The target is a surface antigen domain-containing protein from Burkholderiaceae.

Target sequence: MPSLHRAPARACIRTTVAVAFAAASAGAFAANLGFLNNTPITYMKQRDLQALNKAAQTALDTKKDGESLDWNNEGTGNTVAINGTVTPHETFDSDGLKCRKITLVANAKGQTQTWAPTACKQADGKWKLKKQ

Starting nanobody (both chains are numbered sequentially, with no antibody numbering scheme): QVQLQESGGGLVQAGGSLRLSCTTSGLDFIGPVLSWFRQAPGEEREFVGAILRLDGSTDYADSVKGRFTISRDNAKNTFYLQMNSLKTEDTAVYYCAASYNVRSAYPLGPDYWGQGTQVTVSS

Modelled complex:
Amino acid sequence: MPSLHRAPARACIRTTVAVAFAAASAGAFAANLGFLNNTPITYMKQRDLQALNKAAQTALDTKKDGESLDWNNEGTGNTVAINGTVTPHETFDSDGLKCRKITLVANAKGQTQTWAPTACKQADGKWKLKKQ
Amino acid sequence: QVQLQESGGGLVQAGGSLRLSCTTSGLDFIGPVLSWFRQAPGEEREFVGAILRLDGSTDYADSVKGRFTISRDNAKNTFYLQMNSLKTEDTAVYYCAASYNVRSAYPLGPDYWGQGTQVTVSS
């Protein structure tokens, strides 16, 4: 009686290429962001940026040009106190949208940082940064 | 939910140019630092460059300065990596990323990553 031949048991190996994030790169990442050192934005975490975003949206919707709204990061869970103002100051039409320049101020650890982006109100009522 | 997606990778001859795009969603309009990284096989992931969305300020790794440029189109929620004068050593998977905690003493790297796009530079 001939013996049963064993079929090759090897199935096609599907190689899953997983590109793992390597935590060892964190130090090099920090060094390459040196242009942000000693600025309030380096102390802001996601919830702090959300507080600033909420204040900016409120100011864009409700404040006159030159009228400031105070903001802070109370309740965000950050141990670094952050505060500032948001002030719209130039309202104009662009590409059929209402647009405003808004000055954003953040203070943290005795340092002040200021930005003056332009935002335009979209059809859904949300403000987005203007295309430049 | 924050999402990032790269596109525009492919095969290009040395000396050529390629533009990568990163489309973002779920970012607040006053958003975080946006960046590009790359990883060659068997290597650690390497910083390429970064842009602050609010004011367009940028910084780059020394290996790409003068050849690569990051730009943004905030209306499309997209930022770009323009790669010129490409070299074979630029061959890698390129990732876009977003960072909310960028404190230099304690960053663990970007908070959010795209899935990557392959760039292959042939001689």
């Amino acid at each position: 009686m001939p013996s049963l031949h064993r079929a090759p048991a090897r199935a096609c190996i599907r190689t899953t290429v997983a590109v793992a994030f390597a935590a060892a790169s964190a130090g090099a990442f920090a060094a390459n962001l040196g242009f942000l050192n000693n600025t309030p934005i380096t102390y802001m975490k996601q919830r702090d940026l959300q507080a600033l975003n909420k204040a900016a949206q409120t100011a864009l919707d409700t404040k006159k040009d030159g009228e400031s709204l105070d903001w802070n990061n109370e309740g965000t869970g950050n141990t670094v106190a952050i505060n500032g103002t948001v002030t719209p100051h130039e309202t104009f039409d662009s590409d059929g949208l209402k647009c405003r320049k808004i000055t954003l101020v953040a203070n943290a650890k005795g340092q002040t940082q200021t930005w003056a982006p332009t935002a335009c109100k979209q059809a859904d009522g949300k403000w987005k940064l203007k295309k430049q | 939910q924050v999402q990032l997606q790269e596109s525009g990778g492919g095969l290009v001859q040395a000396g050529g140019s390629l533009r990568l795009s990163c489309t973002t969603s779920g970012l607040d309009f006053i958003g975080p630092v946006l960046s590009w990284f790359r990883q060659a096989p068997g290597e650690e992931r390497e910083f390429v460059g970064a842009i602050l969305r609010l004011d367009g300020s940028t910084d780059y790794a020394d290996s790409v300065k003068g050849r690569f440029t990051i730009s943004r189109d905030n209306a499309k929620n997209t930022f770009y990596l323009q790669m010129n004068s490409l070299k074979t050593e630029d061959t890698a998977v390129y990732y876009c990323a977003a960072s909310y905690n960028v404190r230099s003493a304690y960053p663990l790297g970007p908070d959010y990553w795209g899935q990557g796009t392959q760039v292959t530079v042939s001689s």

All the structures and binding effects described here are computed predictions, and nothing has been measured.

Round 1 tries S104R in CDR3 of the starting design, our first reference, and predicted binding is essentially unchanged. Neither serine nor the much longer arginine makes a lasting contact with the target, so the new charge probably has nothing to work with. Elsewhere, the binder's Asp59 gains a hydrogen bond to the backbone of target Gly34 while a few other contacts slip away. The reference keeps its serine.

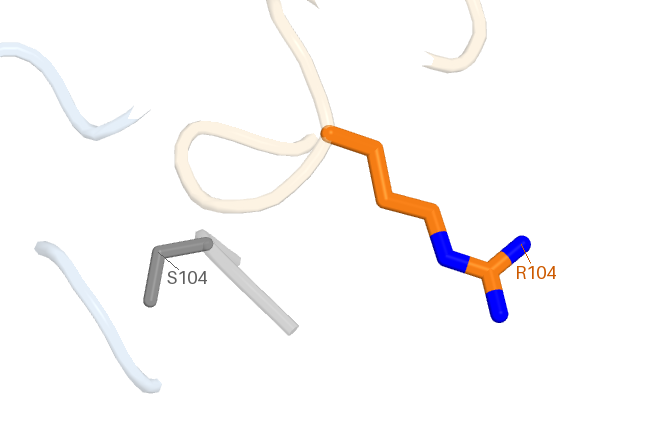
S104R with the old binder laid onto the new pose, the old side chain gray and the new one orange; target residues, blue in these close-ups, are too distant to be drawn here. Throughout, dashed lines are the polar contacts of just the one model drawn; the text follows the consensus of the predictions, so the two can differ.

Round 2 combines I30W/D59M/Y100H, and the result is a large predicted loss. In the reference, Ile30 of CDR1 nestles against target Leu52, Asn53 and Leu104, Asp59 of CDR2 lies against target Phe35, and Tyr100 of CDR3 rests on target Gln46 and Leu49. The mutant cannot be placed on the target reliably, so there are no new contacts to compare. Tryptophan may be awkwardly large at position 30, but with all three loops altered, no single mutation can take the blame. All are discarded.

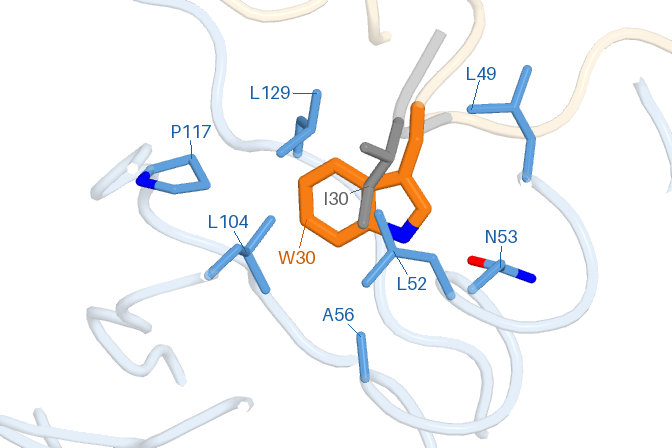
The I30W site, with target residues including Leu49, Leu52, Asn53 and Leu104.

Round 3 tests S104N, and computed binding stays level. Asparagine just brushes target Lys45, where serine had no regular partner. Together with the arginine result, this suggests that binder position 104 lies at the fringe, where one polar side chain does about as well as another. The starting design remains the reference.

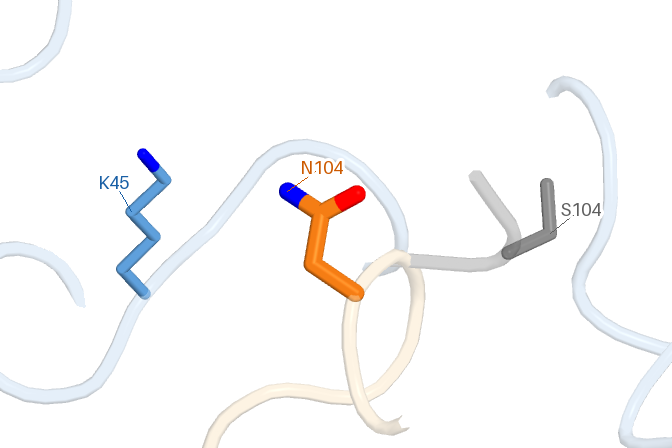
S104N near target Lys45, with the old binder laid onto the new pose.

In round 4, the CDR3 mutation V102H brings neither a predicted gain nor a loss. Valine sits against target Leu33 and Thr42. Histidine keeps Thr42, exchanges Leu33 for Leu36 and forms a hydrogen bond to the backbone of target Ile41, while the binder's Ala75 loses its backbone hydrogen bond to target Lys128. A new hydrogen bond need not be a net benefit, since polar groups give up their bonds to water to make it. Valine stays.

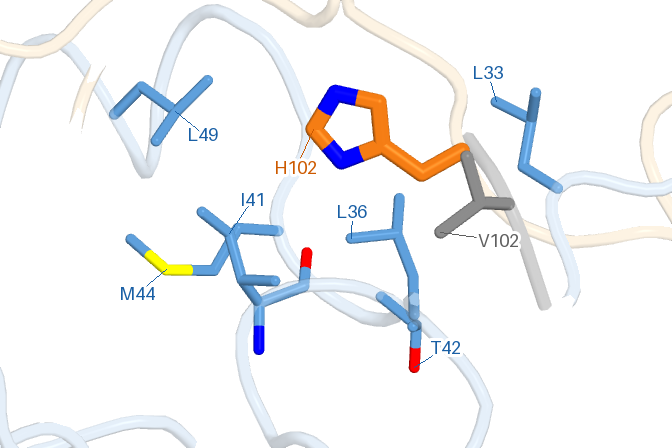
V102H among target Leu33, Leu36, Ile41 and Thr42.

Round 5 introduces D55E/Y106G/G109L, and the modelled interface improves. In CDR2, Asp55 simply lay against target Trp115, whereas glutamate, one carbon longer, hydrogen-bonds to both Trp115 and Gln113. In CDR3, Tyr106 had no consistent contact, and the glycine replacing it comes just within reach of target Ala30 and Ala31. Leu109 settles against target Ala28, where glycine only grazed Ala26 and Phe29.

The binder also shifts as a whole. Its Ile30 picks up target Leu49 and Trp115, while its Leu52 leaves target Ile41. The longer reach of glutamate is an attractive explanation, but the credit belongs to the three mutations as a set. This design becomes the reference.

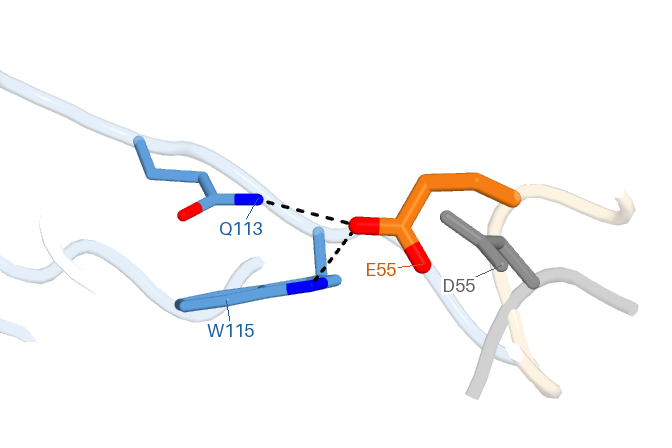
D55E beside target Gln113 and Trp115.

Round 6 makes the single mutation I30L, which is predicted to weaken binding sharply. Ile30 in this reference contacts target Leu49, Leu52, Leu104 and Trp115. Leucine retains Leu52, Leu104 and the backbone hydrogen bond to target Asn53, and it also leans on Asn53, but it lets go of Leu49 and Trp115. The two side chains are isomers that branch at different carbons, so the likely issue is how their shapes fit these particular surroundings. The reference holds on to Ile30.

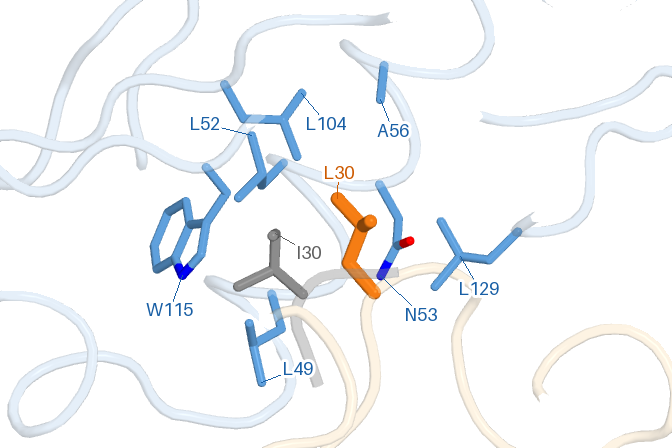
I30L among target Leu49, Leu52, Asn53, Leu104 and Trp115.

With I30A/L54I/S57T in round 7, computed binding goes down steeply. Alanine preserves the backbone hydrogen bond to target Asn53, but of isoleucine's hydrophobic partners it reaches only Leu52. In CDR2, Ile54 still meets target Trp115 and Pro117 but misses Leu129, which leucine touched. Thr57 lies against target Phe35 just as serine did. Thinner hydrophobic packing at positions 30 and 54 is a plausible cause, although their shares cannot be separated. None of these mutations is kept.

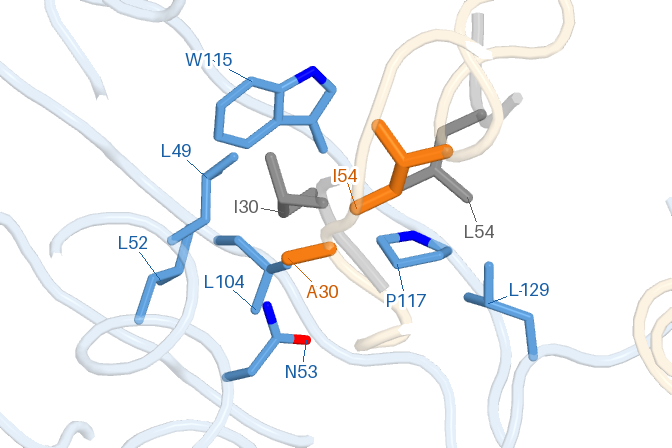
I30A and L54I, with target residues including Leu52, Leu104, Trp115, Pro117 and Leu129.

Round 8 reverses a charge in CDR2 with R53E, for a predicted gain. Arginine made only glancing contact with target Leu129 and Gln132. Glutamate rests against Leu129, and its backbone hydrogen-bonds to Gln132. The framework joins in too, with binder Asn74 forming hydrogen bonds to target Lys128 and the backbone of Leu129, and binder Asn77 bonding to Lys128.

This end of the target carries Lys128, Lys130 and Lys131, so replacing a positive charge with a negative one may ease the approach, though no salt bridge to Glu53 appears. The gain comes even as binder Ile30 loses target Leu49 and Trp115, a warning against reading too much into those contacts alone. Glu53 is carried into the new reference.

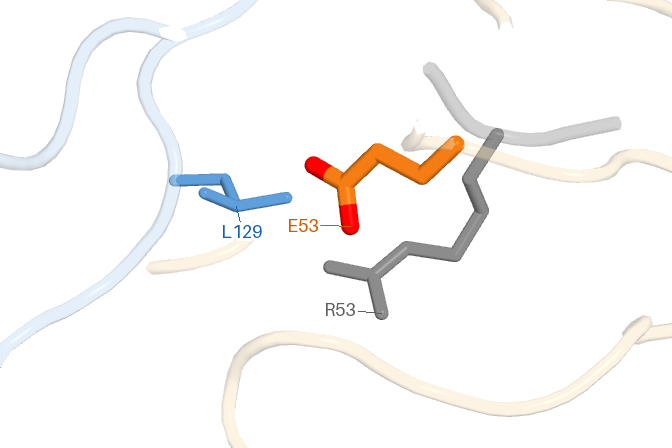
R53E next to target Leu129.

Round 9 tries P107G in CDR3, and the design is expected to bind about as well as before. Proline skims target Ala30 and Ala31, and glycine skims only Ala31. Contacts between binder Ile30 and target Leu52, and between binder Ser104 and target Asn37, drop out at no evident cost. The loop apparently does not depend on proline's rigidity here. The reference is unchanged.

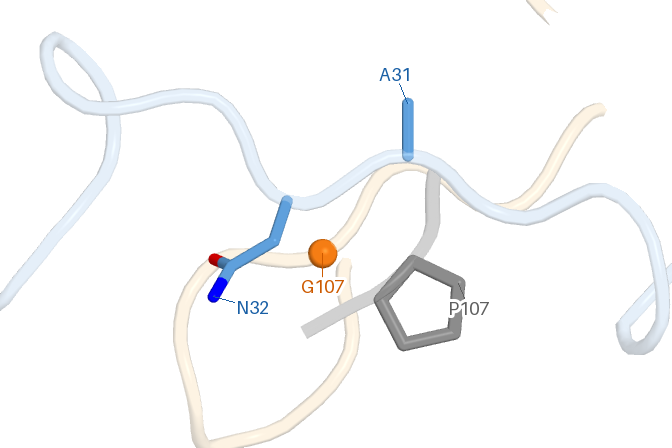
P107G near target Ala31 and Asn32, with the old binder laid onto the new pose.

Round 10 brings T58Y/A105E/L108Y, and the modelled interface deteriorates badly. Tyr58 in CDR2 is as marginal a neighbour of target Phe35 as threonine was. In CDR3, Glu105 gives up alanine's faint contact with target Asn32, and Tyr108 sits against target Leu33 as leucine did. The contacts change too little to explain so large a drop. All three mutations are dropped.

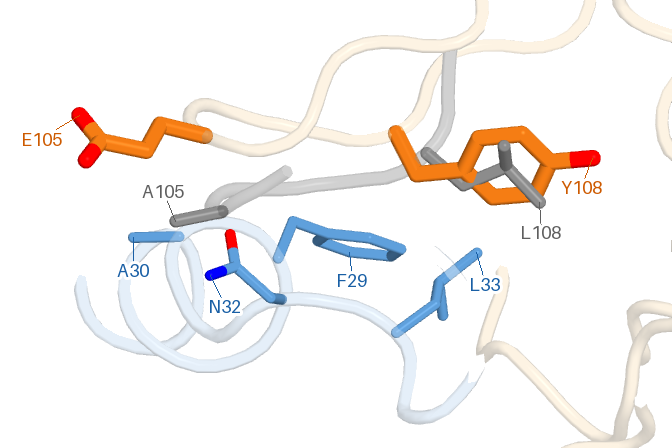
L108Y and A105E near target Phe29, Ala30, Asn32 and Leu33, with the old binder laid onto the new pose.

Round 11 tests I30G/G106N/L109V, which is expected to be a far weaker binder. With no side chain, Gly30 abandons target Leu52, Asn53 and Leu104, loses the backbone hydrogen bond, and only grazes target Leu49 and Leu129. Asn106 lacks even glycine's light contacts, and neither leucine nor valine at position 109 engages the target consistently in this background.

The binder moves, with its Phe29 coming away from target Leu60 and Trp127 and its Leu54 from target Pro117. Removing a hydrophobic anchor at position 30 could account for this, but the CDR3 mutations may contribute. The reference stands.

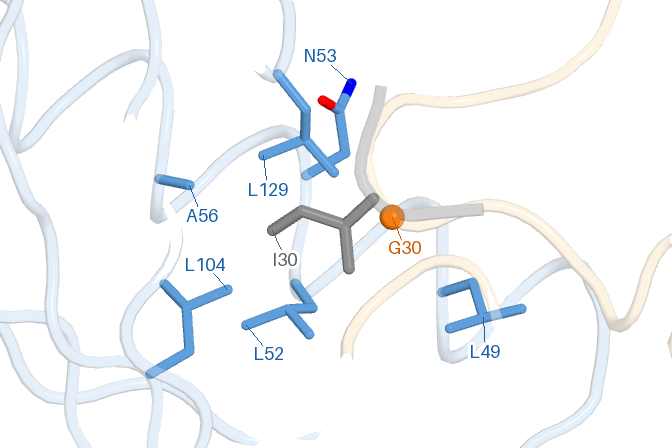
The I30G site, with target residues including Leu52, Asn53, Leu104 and Leu129.

In round 12, L54N/Y100L/P110I produces a heavy predicted loss. In the reference, Leu54 lies against target Trp115 and Pro117, Tyr100 covers target Gln46 and Leu49, and Pro110 has no stable partner. The mutant finds no trustworthy binding position, so its contacts cannot be read. A polar asparagine seems a poor match for the hydrophobic surface facing position 54, yet losing the tyrosine ring or reshaping CDR3 could matter as much. The set is rejected.

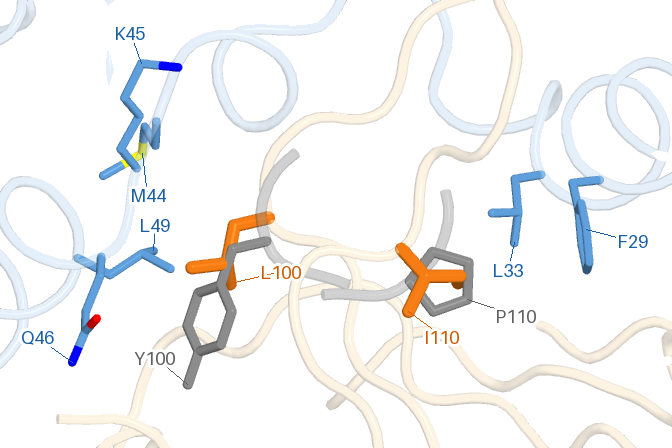
Y100L and P110I, with target residues including Phe29, Leu33, Gln46 and Leu49.

Round 13 combines I30L/L54W/P107G and is predicted to strengthen binding. Leu30 makes the same contacts as isoleucine, with target Leu52, Asn53 and Leu104, and Gly107 stays at the edge near target Ala31. The big rearrangement is at position 54. Leucine touched target Trp115 and Pro117, whereas tryptophan leaves Pro117 and spreads across Ile41, Leu49, Leu52, Leu104, Trp115 and Leu129. Its broad indole ring suits such a wide hydrophobic surface.

Several hydrogen bonds disappear, including those from binder Glu55 to target Gln113 and from the binder's Glu53 backbone to target Gln132. Since P107G alone was neutral and I30L alone was harmful in an earlier reference, Trp54 is the likeliest driver, though it is not tested by itself. All three mutations enter the reference.

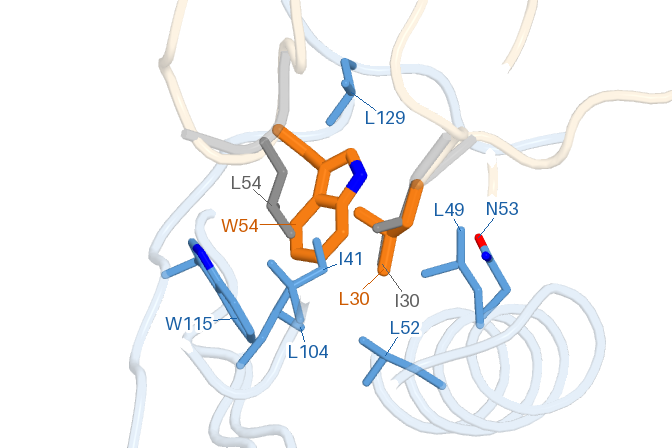
I30L and L54W against target Ile41, Leu49, Leu52, Asn53, Leu104, Trp115 and Leu129.

Round 14 restores isoleucine with L30I, and computed binding goes down. Position 30 keeps its partners, target Leu52, Asn53 and Leu104, but the binder's Trp54 loses touch with target Leu49. The preference seen in round 6 has therefore flipped. Binder residues 30 and 54 share target Leu52 and Leu104, so the best shape for one probably depends on the other, with isoleucine suiting Leu54 and leucine suiting Trp54. Leu30 stays.

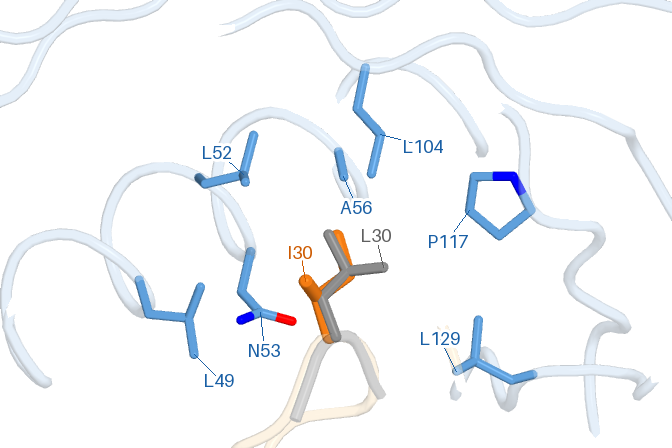
L30I among target residues including Leu49, Leu52, Asn53 and Leu104.

Round 15 tries L30W/R103Y/L109M, and the modelled interface deteriorates severely. Trp30 keeps target Leu52 and Asn53 and reaches Leu49 and Trp115, but gives up Leu104. Meanwhile, binder Trp54 loses target Leu49, and binder Phe29 loses target Gln57 and Leu60. The CDR3 mutations remain peripheral, with Tyr103 brushing target Thr42 as arginine did and Met109 trading a faint contact with target Ala26 for similar ones with Ala28 and Phe29. Two tryptophans may be competing for the same space, although L30W is not isolated here. The reference is retained.

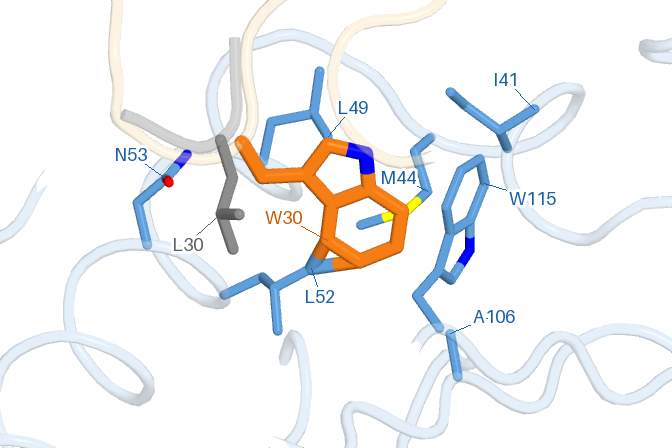
L30W, with target residues including Leu49, Leu52, Asn53 and Trp115.

The best design overall is the one from round 13, carrying I30L/R53E/L54W/D55E/Y106G/P107G/G109L. It is expected to be a far stronger binder than the starting nanobody, and its interface is predicted with confidence.

Final sequence: QVQLQESGGGLVQAGGSLRLSCTTSGLDFLGPVLSWFRQAPGEEREFVGAILEWEGSTDYADSVKGRFTISRDNAKNTFYLQMNSLKTEDTAVYYCAASYNVRSAGGLLPDYWGQGTQVTVSS

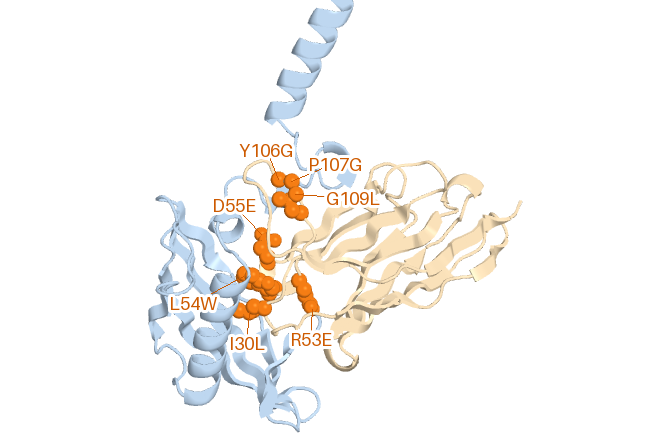
The whole final complex, with the target pale blue, the binder pale orange and the side chains that differ from the start shown as orange spheres.

For this target, the predictions favor a binder that fills the hydrophobic surface formed by Ile41, Leu49, Leu52, Leu104, Trp115 and Leu129. The best arrangement found pairs a large aromatic at binder position 54 with a medium aliphatic at position 30, whose backbone hydrogen-bonds to target Asn53. Choose these two together: leucine is preferred at 30 when 54 is tryptophan. Next door, the binder's Phe29, never varied, lays its ring against target Ala56, Gln57, Leu60, Trp127 and Leu129.

Around that core, the predictions favor glutamate over arginine at binder position 53, near the target's lysine-rich tail, where framework Asn74 and Asn77 supply hydrogen bonds. Glu55 beside target Trp115 and the CDR3 residues Gly106 and Leu109 are supported only as a group. Binder Tyr100 and Tyr112 meet target Gln46, and binder Leu108 lies against target Ala31 and Leu33, while positions 102, 104 and 107 tolerate the alternatives tried.

The predictions argue against alanine, glycine or tryptophan at binder position 30, isoleucine or asparagine at 54, and replacing Tyr100, with the caveat that each of these was tried only alongside other mutations.